Reshaping a nanobody against a DUF1232 domain protein

The target is a DUF1232 domain-containing protein from unclassified Deltaproteobacteria, and the sequence shown may be just one domain of it.

Target sequence: MSESIVPHISPMTRFVFQHHFERGERPRSELLAGLERWRRQLAEVKRTREFFDAQLAERLLRAAGCLLEELGRANLSAHQRDAISAAILYLVDDDDGEPDFESLIGLDDDAEVMQAVARFVGLDEVAGFFD

The binder is a 122-residue nanobody. Both chains are numbered sequentially, without an antibody numbering scheme.

Starting nanobody: QVQLQESGGGLVQAGGSLRLSCAASGNLSRFDYAGWYRQAPGKEREFVASISGSGNTLYADSVKGRFTISRDNAKNTVYLQMNSLKPEDTAVYYCAVGYTITKNFGKNLDYWGQGTQVTVSS

Computed backbone of the complex, before any changes:
């Protein structure tokens, strides 16, 4: 299933994405809370880390916001809705419920997931954030 | 609180097989992640295999095709079948479980076992 949605990601990234996809669409309040926690951690990392790719992180946050708003549209398929939920959860979920410093390093896999899901749901302008 | 107990380790000749078991003291079905890691002396702990609650598996390249992870929720046990063992597989093997699967699952798993020694002689 995820091979058609996110065709060019690593096996580890696919394992995690597939898990979130199989959970199905999560409540908007859960997804939004995750994004707000991630935004707060981004502000902290920008203050303390010299080599952090802040531009990529901001693009990810923008893309996730666009995808979250798309969940309000009546014309998405169930798989498209599940994929949006999985992309957001991949970005923001952490084992202890609060992303640590290492979850904010190496965002290339996050960008690959976000871009692929944006394409899968037909948001090509959002997918273009990562060209 | 969950406790994990590994068993099935030991000494085996290269080319041999071992089956590791990891018995959980609680309801294994509550964990979306179960996995095996190993640590050789002087090296960092490395990922070996994982299995999700839905049965999806992931293997390190070094063990793919030789090792098989499985879980039996009714017995609260995770297994690692290790075939075609090599001296490079010598390590302490750890079982770990997590309530959720996240991109950091190798670092922030909820519970770890104490480990079992596997020694593969040439």
């Amino acid at each position: 299933m995820s091979e058609s949605i996110v065709p060019h990601i690593s096996p580890m990234t696919r394992f995690v994405f597939q898990h979130h996809f199989e959970r199905g669409e999560r409540p908007r309040s859960e997804l939004l809370a995750g994004l707000e926690r991630w935004r707060r951690q981004l502000a902290e990392v920008k203050r303390t880390r010299e080599f952090f790719d802040a531009q990529l992180a901001e693009r990810l946050l923008r893309a996730a916001g666009c995808l979250l708003e798309e969940l309000g549209r009546a014309n998405l398929s169930a798989h498209q809705r599940d994929a949006i939920s999985a992309a957001i959860l991949y970005l923001v979920d952490d084992d202890d419920g609060e992303p640590d410093f290492e979850s904010l390093i190496g965002l290339d896999d996050d960008a690959e997931v976000m871009q692929a899901v944006a394409r899968f749901v037909g948001l090509d302008e959002v997918a273009g954030f990562f060209d | 609180q969950v406790q994990l107990q590994e068993s099935g380790g030991g000494l085996v000749q290269a080319g041999g097989s071992l089956r590791l078991s990891c018995a959980a003291s609680g309801n294994l079905s509550r964990f979306d992640y179960a996995g095996w890691y190993r640590q050789a002396p002087g090296k960092e702990r490395e990922f070996v295999a994982s299995i999700s609650g839905s049965g999806n598996t992931l293997y390190a390249d070094s063990v793919k095709g030789r090792f098989t992870i499985s879980r039996d929720n009714a017995k609260n046990t995770v297994y690692l079948q290790m075939n075609s063992l090599k001296p490079e597989d010598t390590a302490v093997y750890y079982c770990a479980v997590g309530y959720t699967i996240t991109k950091n699952f190798g670092k922030n798993l909820d519970y770890w076992g104490q480990g079992t020694q596997v020694t593969v002689s040439s």

The site on the target includes a helical stretch bearing P11, M12, F15, V16, Q18, H19, H20 and E22, further helical residues W38, Y90, L91, L107 and D110, and an acidic loop of D93, D94 and D95. Every structure and outcome here comes from computation, not measurement. Each variant is built on, and compared with, the best design so far, called the working design.

Problem. The nanobody's T102, in CDR3, lies against the target's D93 and D94 and hydrogen-bonds to D95. What does T102->M do?

Solution. The swap is predicted to be severely damaging, and no reliable binding pose emerges. Methionine is longer and has no hydroxyl, so it probably suits the acidic loop poorly in both size and polarity.

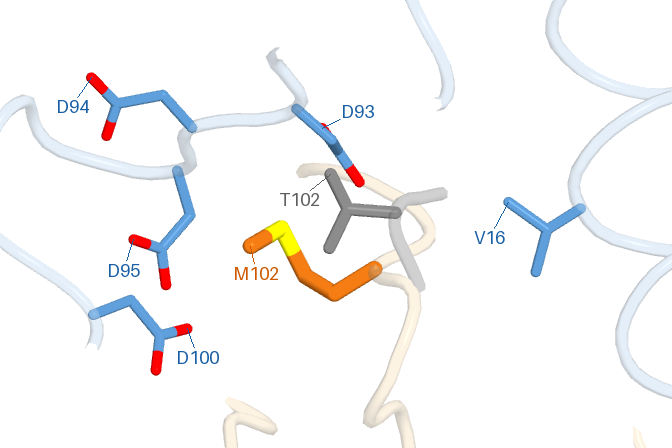
T102->M is shown near target V16, D93, D94, D95 and D100, with the old side chain gray, the new one orange and target residues blue. The close-ups each come from a single predicted structure, whose polar contacts are dashed; the description keeps to bonds found in a majority of the models.

Problem. In CDR1, D32 rests against the target's H19 and hydrogen-bonds to it. How does D32->E fare?

Solution. It is predicted to improve binding, and the variant becomes the working design. E32 still lies against H19, though without a steady hydrogen bond in this model. The longer side chain may place the same charge more comfortably, but the contacts do not explain the gain.

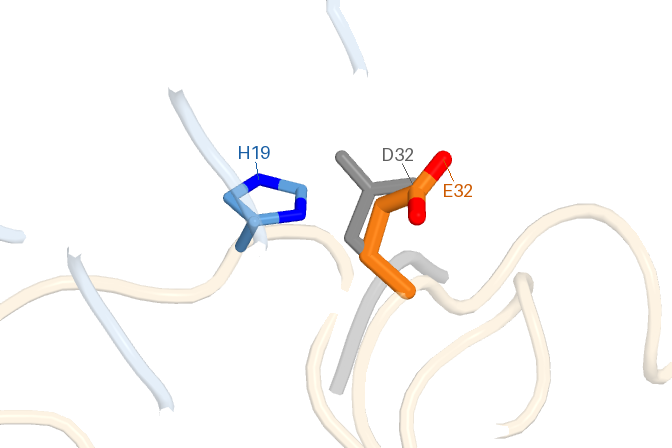
D32->E is shown beside target H19.

Problem. G106, in CDR3, has no consistent contact with the target. What follows from G106->P?

Solution. The predicted effect is neutral, so the working design stays. P106 makes no steady contact either, while nanobody T102 loses its hydrogen bond to target D95 and F105 loses touch with target V16. The loop appears to accept proline's rigid backbone without a net benefit.

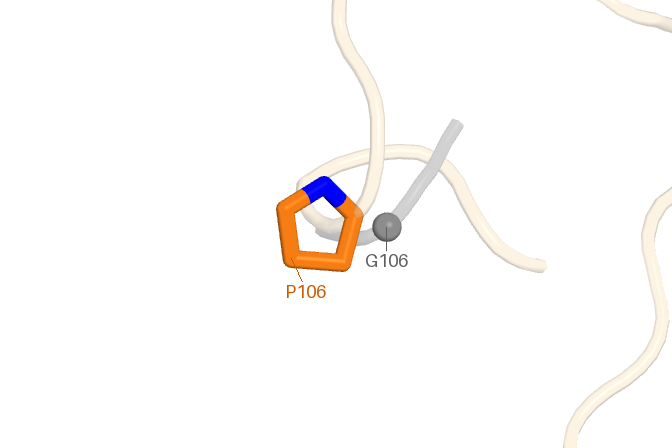
G106->P is shown, with no target residue near enough to draw.

Problem. Neither L28 in CDR1 nor T100 in CDR3 steadily touches the target. What happens with L28->I and T100->K together?

Solution. The pair is predicted to be tolerated, with no real gain, and is not kept. I28 remains out of contact. K100 forms a salt bridge with target D93 and a hydrogen bond to the backbone of D94, but nanobody T102 lets go of target D95. Those changes may cancel.

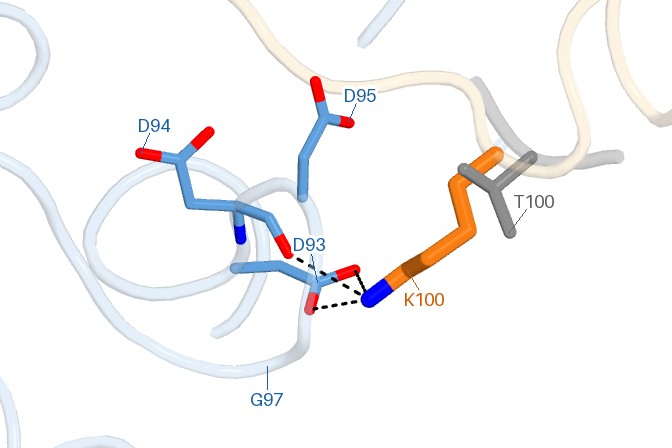
T100->K is shown with target D93, D94, D95 and G97.

Problem. Starting again from the threonine with no steady target contact, what does T100->K do alone?

Solution. Predicted binding is essentially unchanged, and the working design stays. The lysine again reaches target D93 and the D94 backbone, this time with no loss at T102, so that loss is not enough to explain the previous result. An exposed salt bridge may only just repay the cost of shedding water and immobilizing a long side chain.

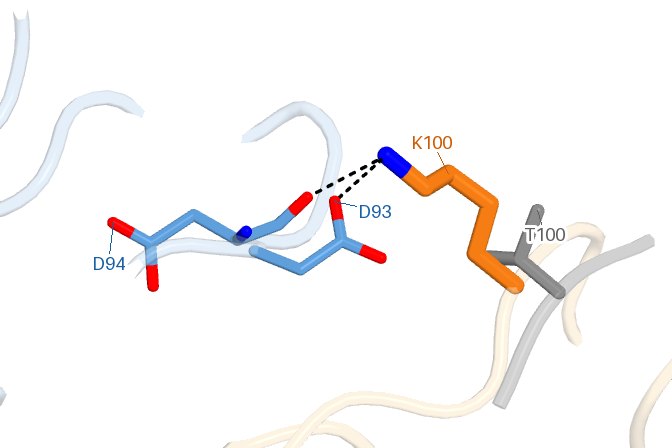
T100->K is shown with target D93 and D94.

Problem. Y33 in CDR1 touches the target's F15, and L58 in CDR2 sits against P11, M12 and F15. What is the effect of Y33->E with L58->F?

Solution. The combination is computed to be highly unfavorable and yields no dependable pose. Glutamate brings a charge to a nonpolar patch, while phenylalanine may crowd the space that leucine fills. Either could be responsible, since neither is tried alone.

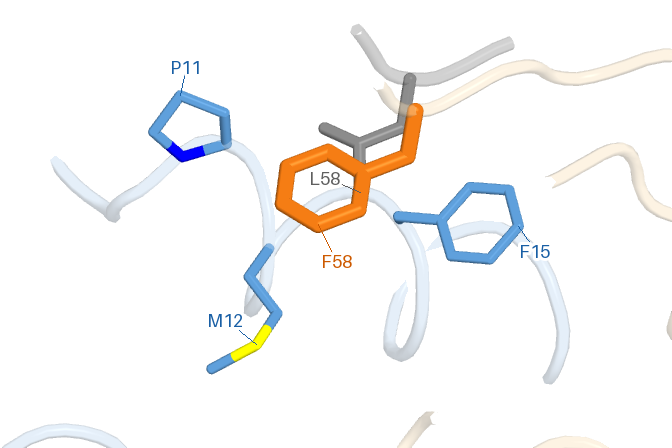
L58->F is shown with target P11, M12 and F15.

Problem. N56, in CDR2, contacts the target's F15 and hydrogen-bonds to E22. How does N56->D compare?

Solution. It is predicted to impair binding and is dropped. Both contacts disappear, and D56 puts a negative charge close to target E22. The shape is almost the same, so the likely cause is that an amide able to donate a hydrogen bond becomes a carboxylate that repels its partner.

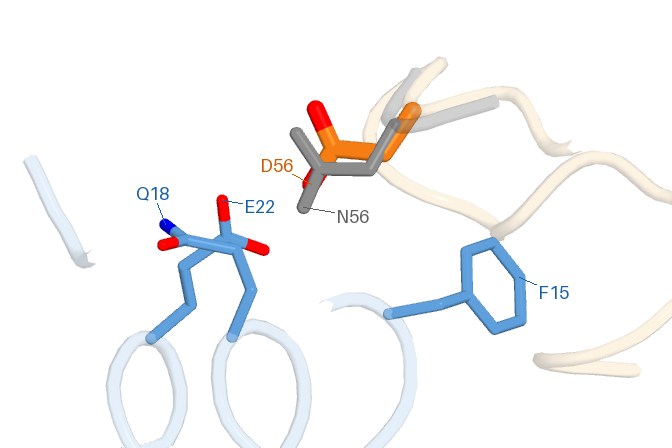
N56->D is shown with target F15, Q18 and E22.

Problem. The CDR3 residues G106 and L109 both lack steady target contacts. What comes of G106->P with L109->A?

Solution. The predicted effect is positive, and both swaps enter the working design. P106 now rests on target M12, while A109 makes no steady contact. Nanobody T100 and N104 gain hydrogen bonds to target D95, although Y33 leaves target F15 and T102 no longer presses against D95. Because proline alone is neutral, the alanine seems to matter, either by itself or in partnership with it. A smaller side chain at 109 may let the loop settle differently.

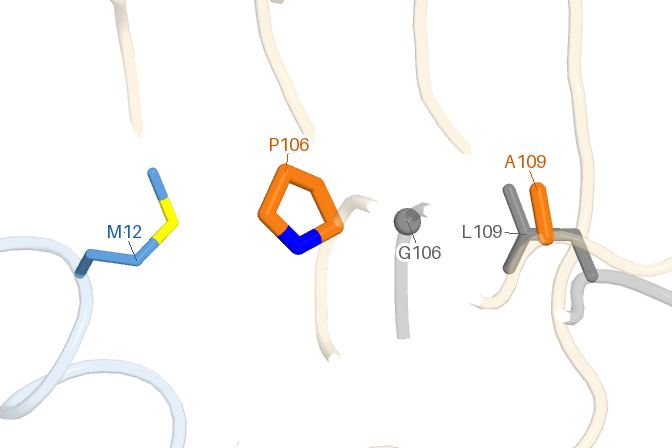
G106->P and L109->A are shown with target M12.

Problem. The CDR3 residue F105 lies across the target's M12, F15 and V16. What does F105->L do?

Solution. The swap is computed to be unfavorable and is not kept. L105 holds no steady contact, P106 comes off target M12, and the hydrogen bonds from E32 to target H19 and from N104 to target D95, both present in the working design, are lost. Y33 returns to target F15 and K107 pairs with target D100, without making up the difference. Leucine is hydrophobic too, but probably lacks the reach and flat surface to cover this patch.

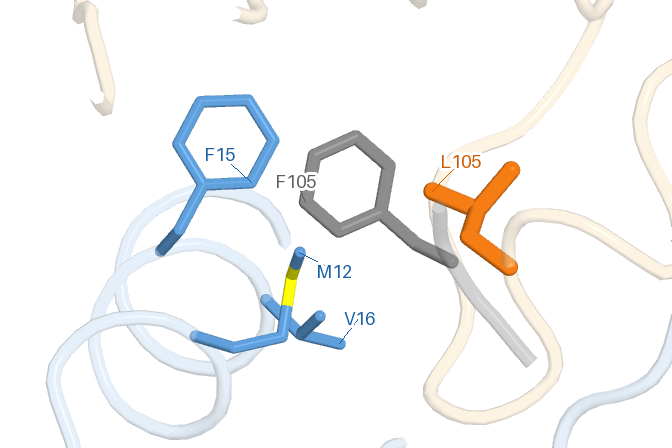
F105->L is shown with target M12, F15 and V16.

Problem. T57 in CDR2 only grazes the target's F15, while I101 in CDR3 nestles against F15, V16 and H19. What about T57->L with I101->D?

Solution. The predicted effect is strongly negative, with no trustworthy pose. Pressing a carboxylate against a largely nonpolar surface is the more plausible cause, though this variant cannot separate the two swaps.

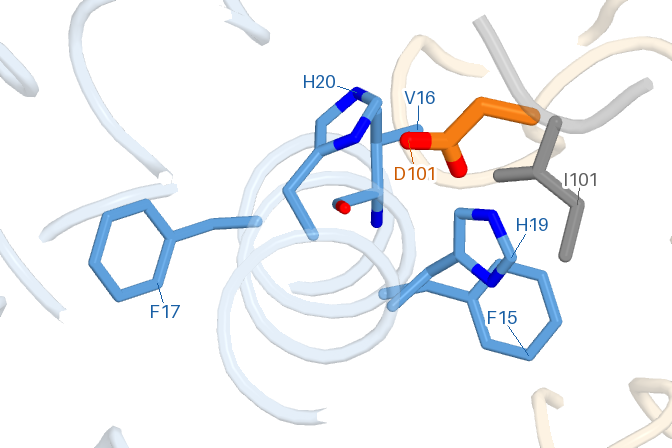
I101->D is shown with target F15, V16, F17, H19 and H20, with the variant laid onto the earlier design's pose.

Problem. In the working design, which now carries P106 and A109, T100 hydrogen-bonds to the target's D95. What does T100->K do here?

Solution. It is predicted to be advantageous and joins the working design. K100 trades the D95 bond for a salt bridge with target D93 and a hydrogen bond to the D94 backbone, while nanobody T102 moves off D93. The lysine has the same partners as in the neutral variants, so its contacts do not account for the difference. The altered CDR3 may present it better to the acidic loop.

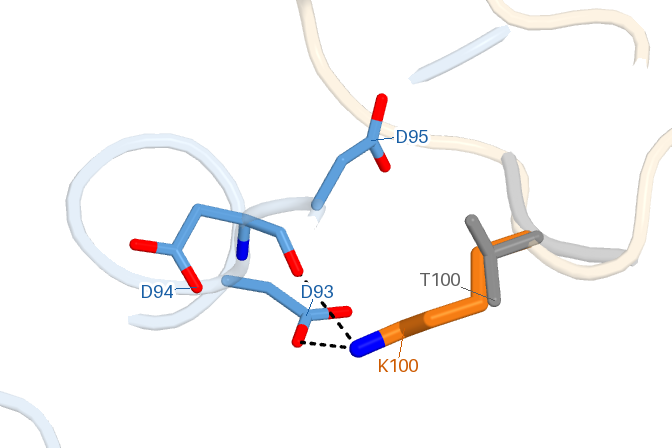
T100->K is shown with target D93, D94 and D95.

Problem. With K100 in place, nanobody F105 still covers the target's M12, F15 and V16. How does F105->L fare in this setting?

Solution. It is predicted to impair binding severely, so phenylalanine stays. L105 again has no steady contact. Nanobody Y33 and S50 meet target F15 and F47 meets M12, but N56 leaves F15, and both T102 and N104 lose their hydrogen bonds to target D95. The ring appears to help seat the loop as well as supplying its own contacts.

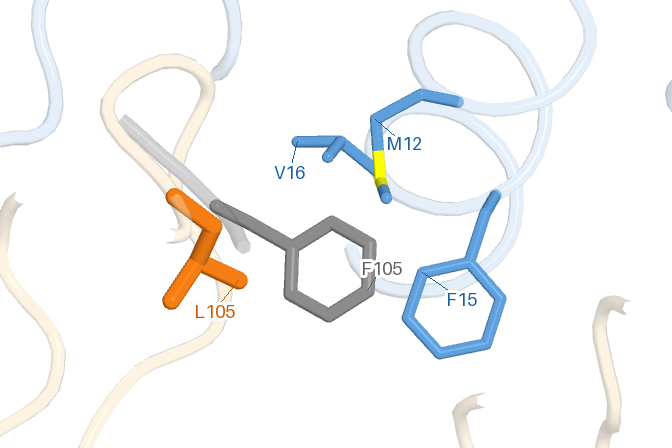
F105->L is shown against target M12, F15 and V16.

Problem. Nanobody T57 brushes the target's F15, and I101 sits against F15, V16 and H19. What results from T57->M with I101->R?

Solution. The pair is predicted to be very damaging, and the model finds no convincing pose. Arginine is probably too long and polar for the isoleucine's place, but this variant leaves the methionine's share unknown.

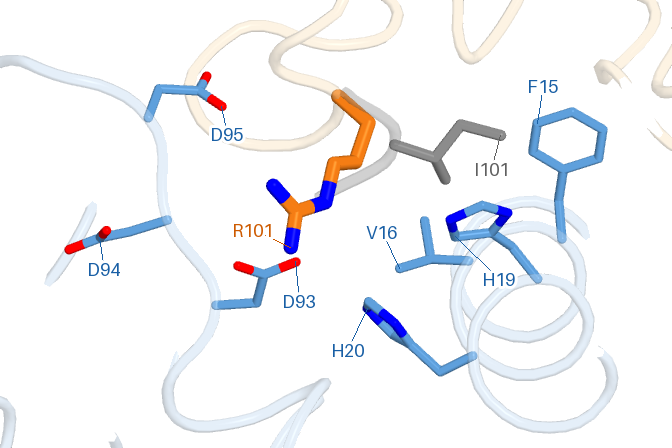
I101->R is shown with target F15, V16, H19, H20, D93, D94 and D95, with the variant laid onto the earlier design's pose.

Problem. What does I101->R do by itself, replacing the isoleucine that contacts target F15, V16 and H19?

Solution. It is computed to be highly unfavorable, again without a reliable pose. This swap is therefore enough for a large predicted loss, even with the target's acidic loop nearby. Together with the aspartate variant, it suggests that position 101 needs a compact hydrophobic side chain rather than a charge of either sign.

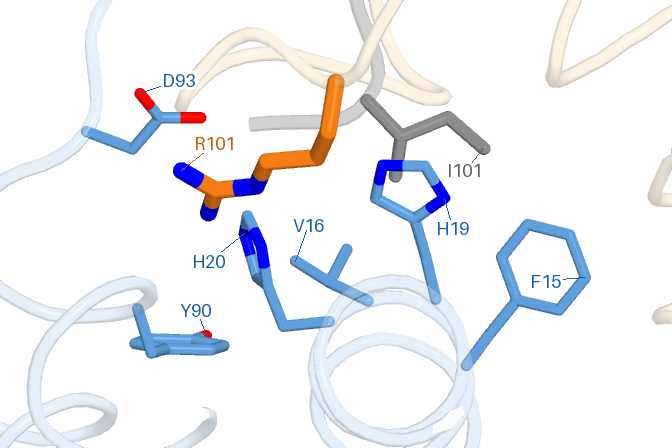
I101->R is shown with target F15, V16, H19, H20, Y90 and D93.

Problem. In CDR3, N104 hydrogen-bonds to the target's D95, and F105 covers M12, F15 and V16. What happens with N104->K and F105->G?

Solution. The predicted effect is strongly negative, and the working design stays. K104 forms a salt bridge with target D100 and Y33 regains target F15, but G105 only skims M12. P106 also leaves M12, and T102 and N108 lose their hydrogen bonds to target D95. Removing the ring is the likely cause, given the leucine variants, although the lysine's own effect is not isolated.

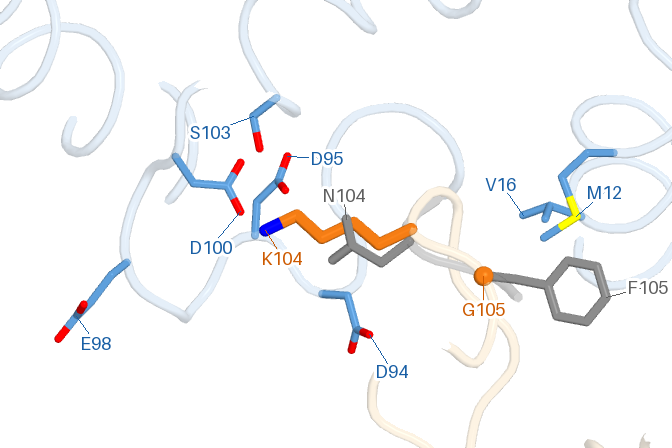
N104->K and F105->G are shown with target M12, V16, D94, D95, E98, D100 and S103.

The best design overall carries D32->E, T100->K, G106->P and L109->A. It is predicted to bind far better than the starting nanobody, and its interface is modelled with confidence.

Final nanobody: QVQLQESGGGLVQAGGSLRLSCAASGNLSRFEYAGWYRQAPGKEREFVASISGSGNTLYADSVKGRFTISRDNAKNTVYLQMNSLKPEDTAVYYCAVGYKITKNFPKNADYWGQGTQVTVSS

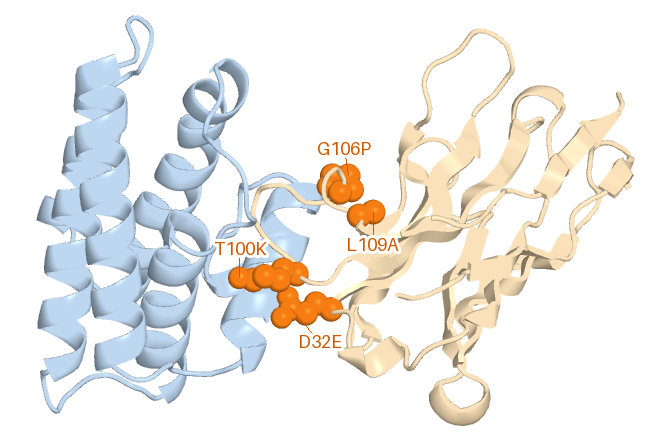
The whole final complex is shown with the target pale blue, the nanobody pale orange and the side chains that differ from the start as orange spheres.

The predictions favor a binder that covers the target's hydrophobic patch of P11, M12, F15 and V16 closely. On the nanobody, that means an aromatic ring at 105 and a compact nonpolar side chain at 101, supported by L58 and P106. Along the same helix, they favor glutamate at 32 beside target H19 and a neutral hydrogen-bond donor at 56 facing target E22, which S54 also contacts.

At the target's acidic loop, the preferred design offers small polar side chains, with T102, N104 and N108 all bonding to D95. Lysine at 100 pairs with target D93, but is predicted to help only once P106 and A109 are present. Nanobody K103 contacts target Y90, the L91 backbone and D110, though no variant tests its importance.

The predictions argue against shrinking F105, putting a charge at 101, lengthening T102 into a nonpolar side chain, placing an acid at 56, or combining an acid at 33 with a bulkier ring at 58. They favor adding salt bridges only while the hydrophobic contacts remain intact.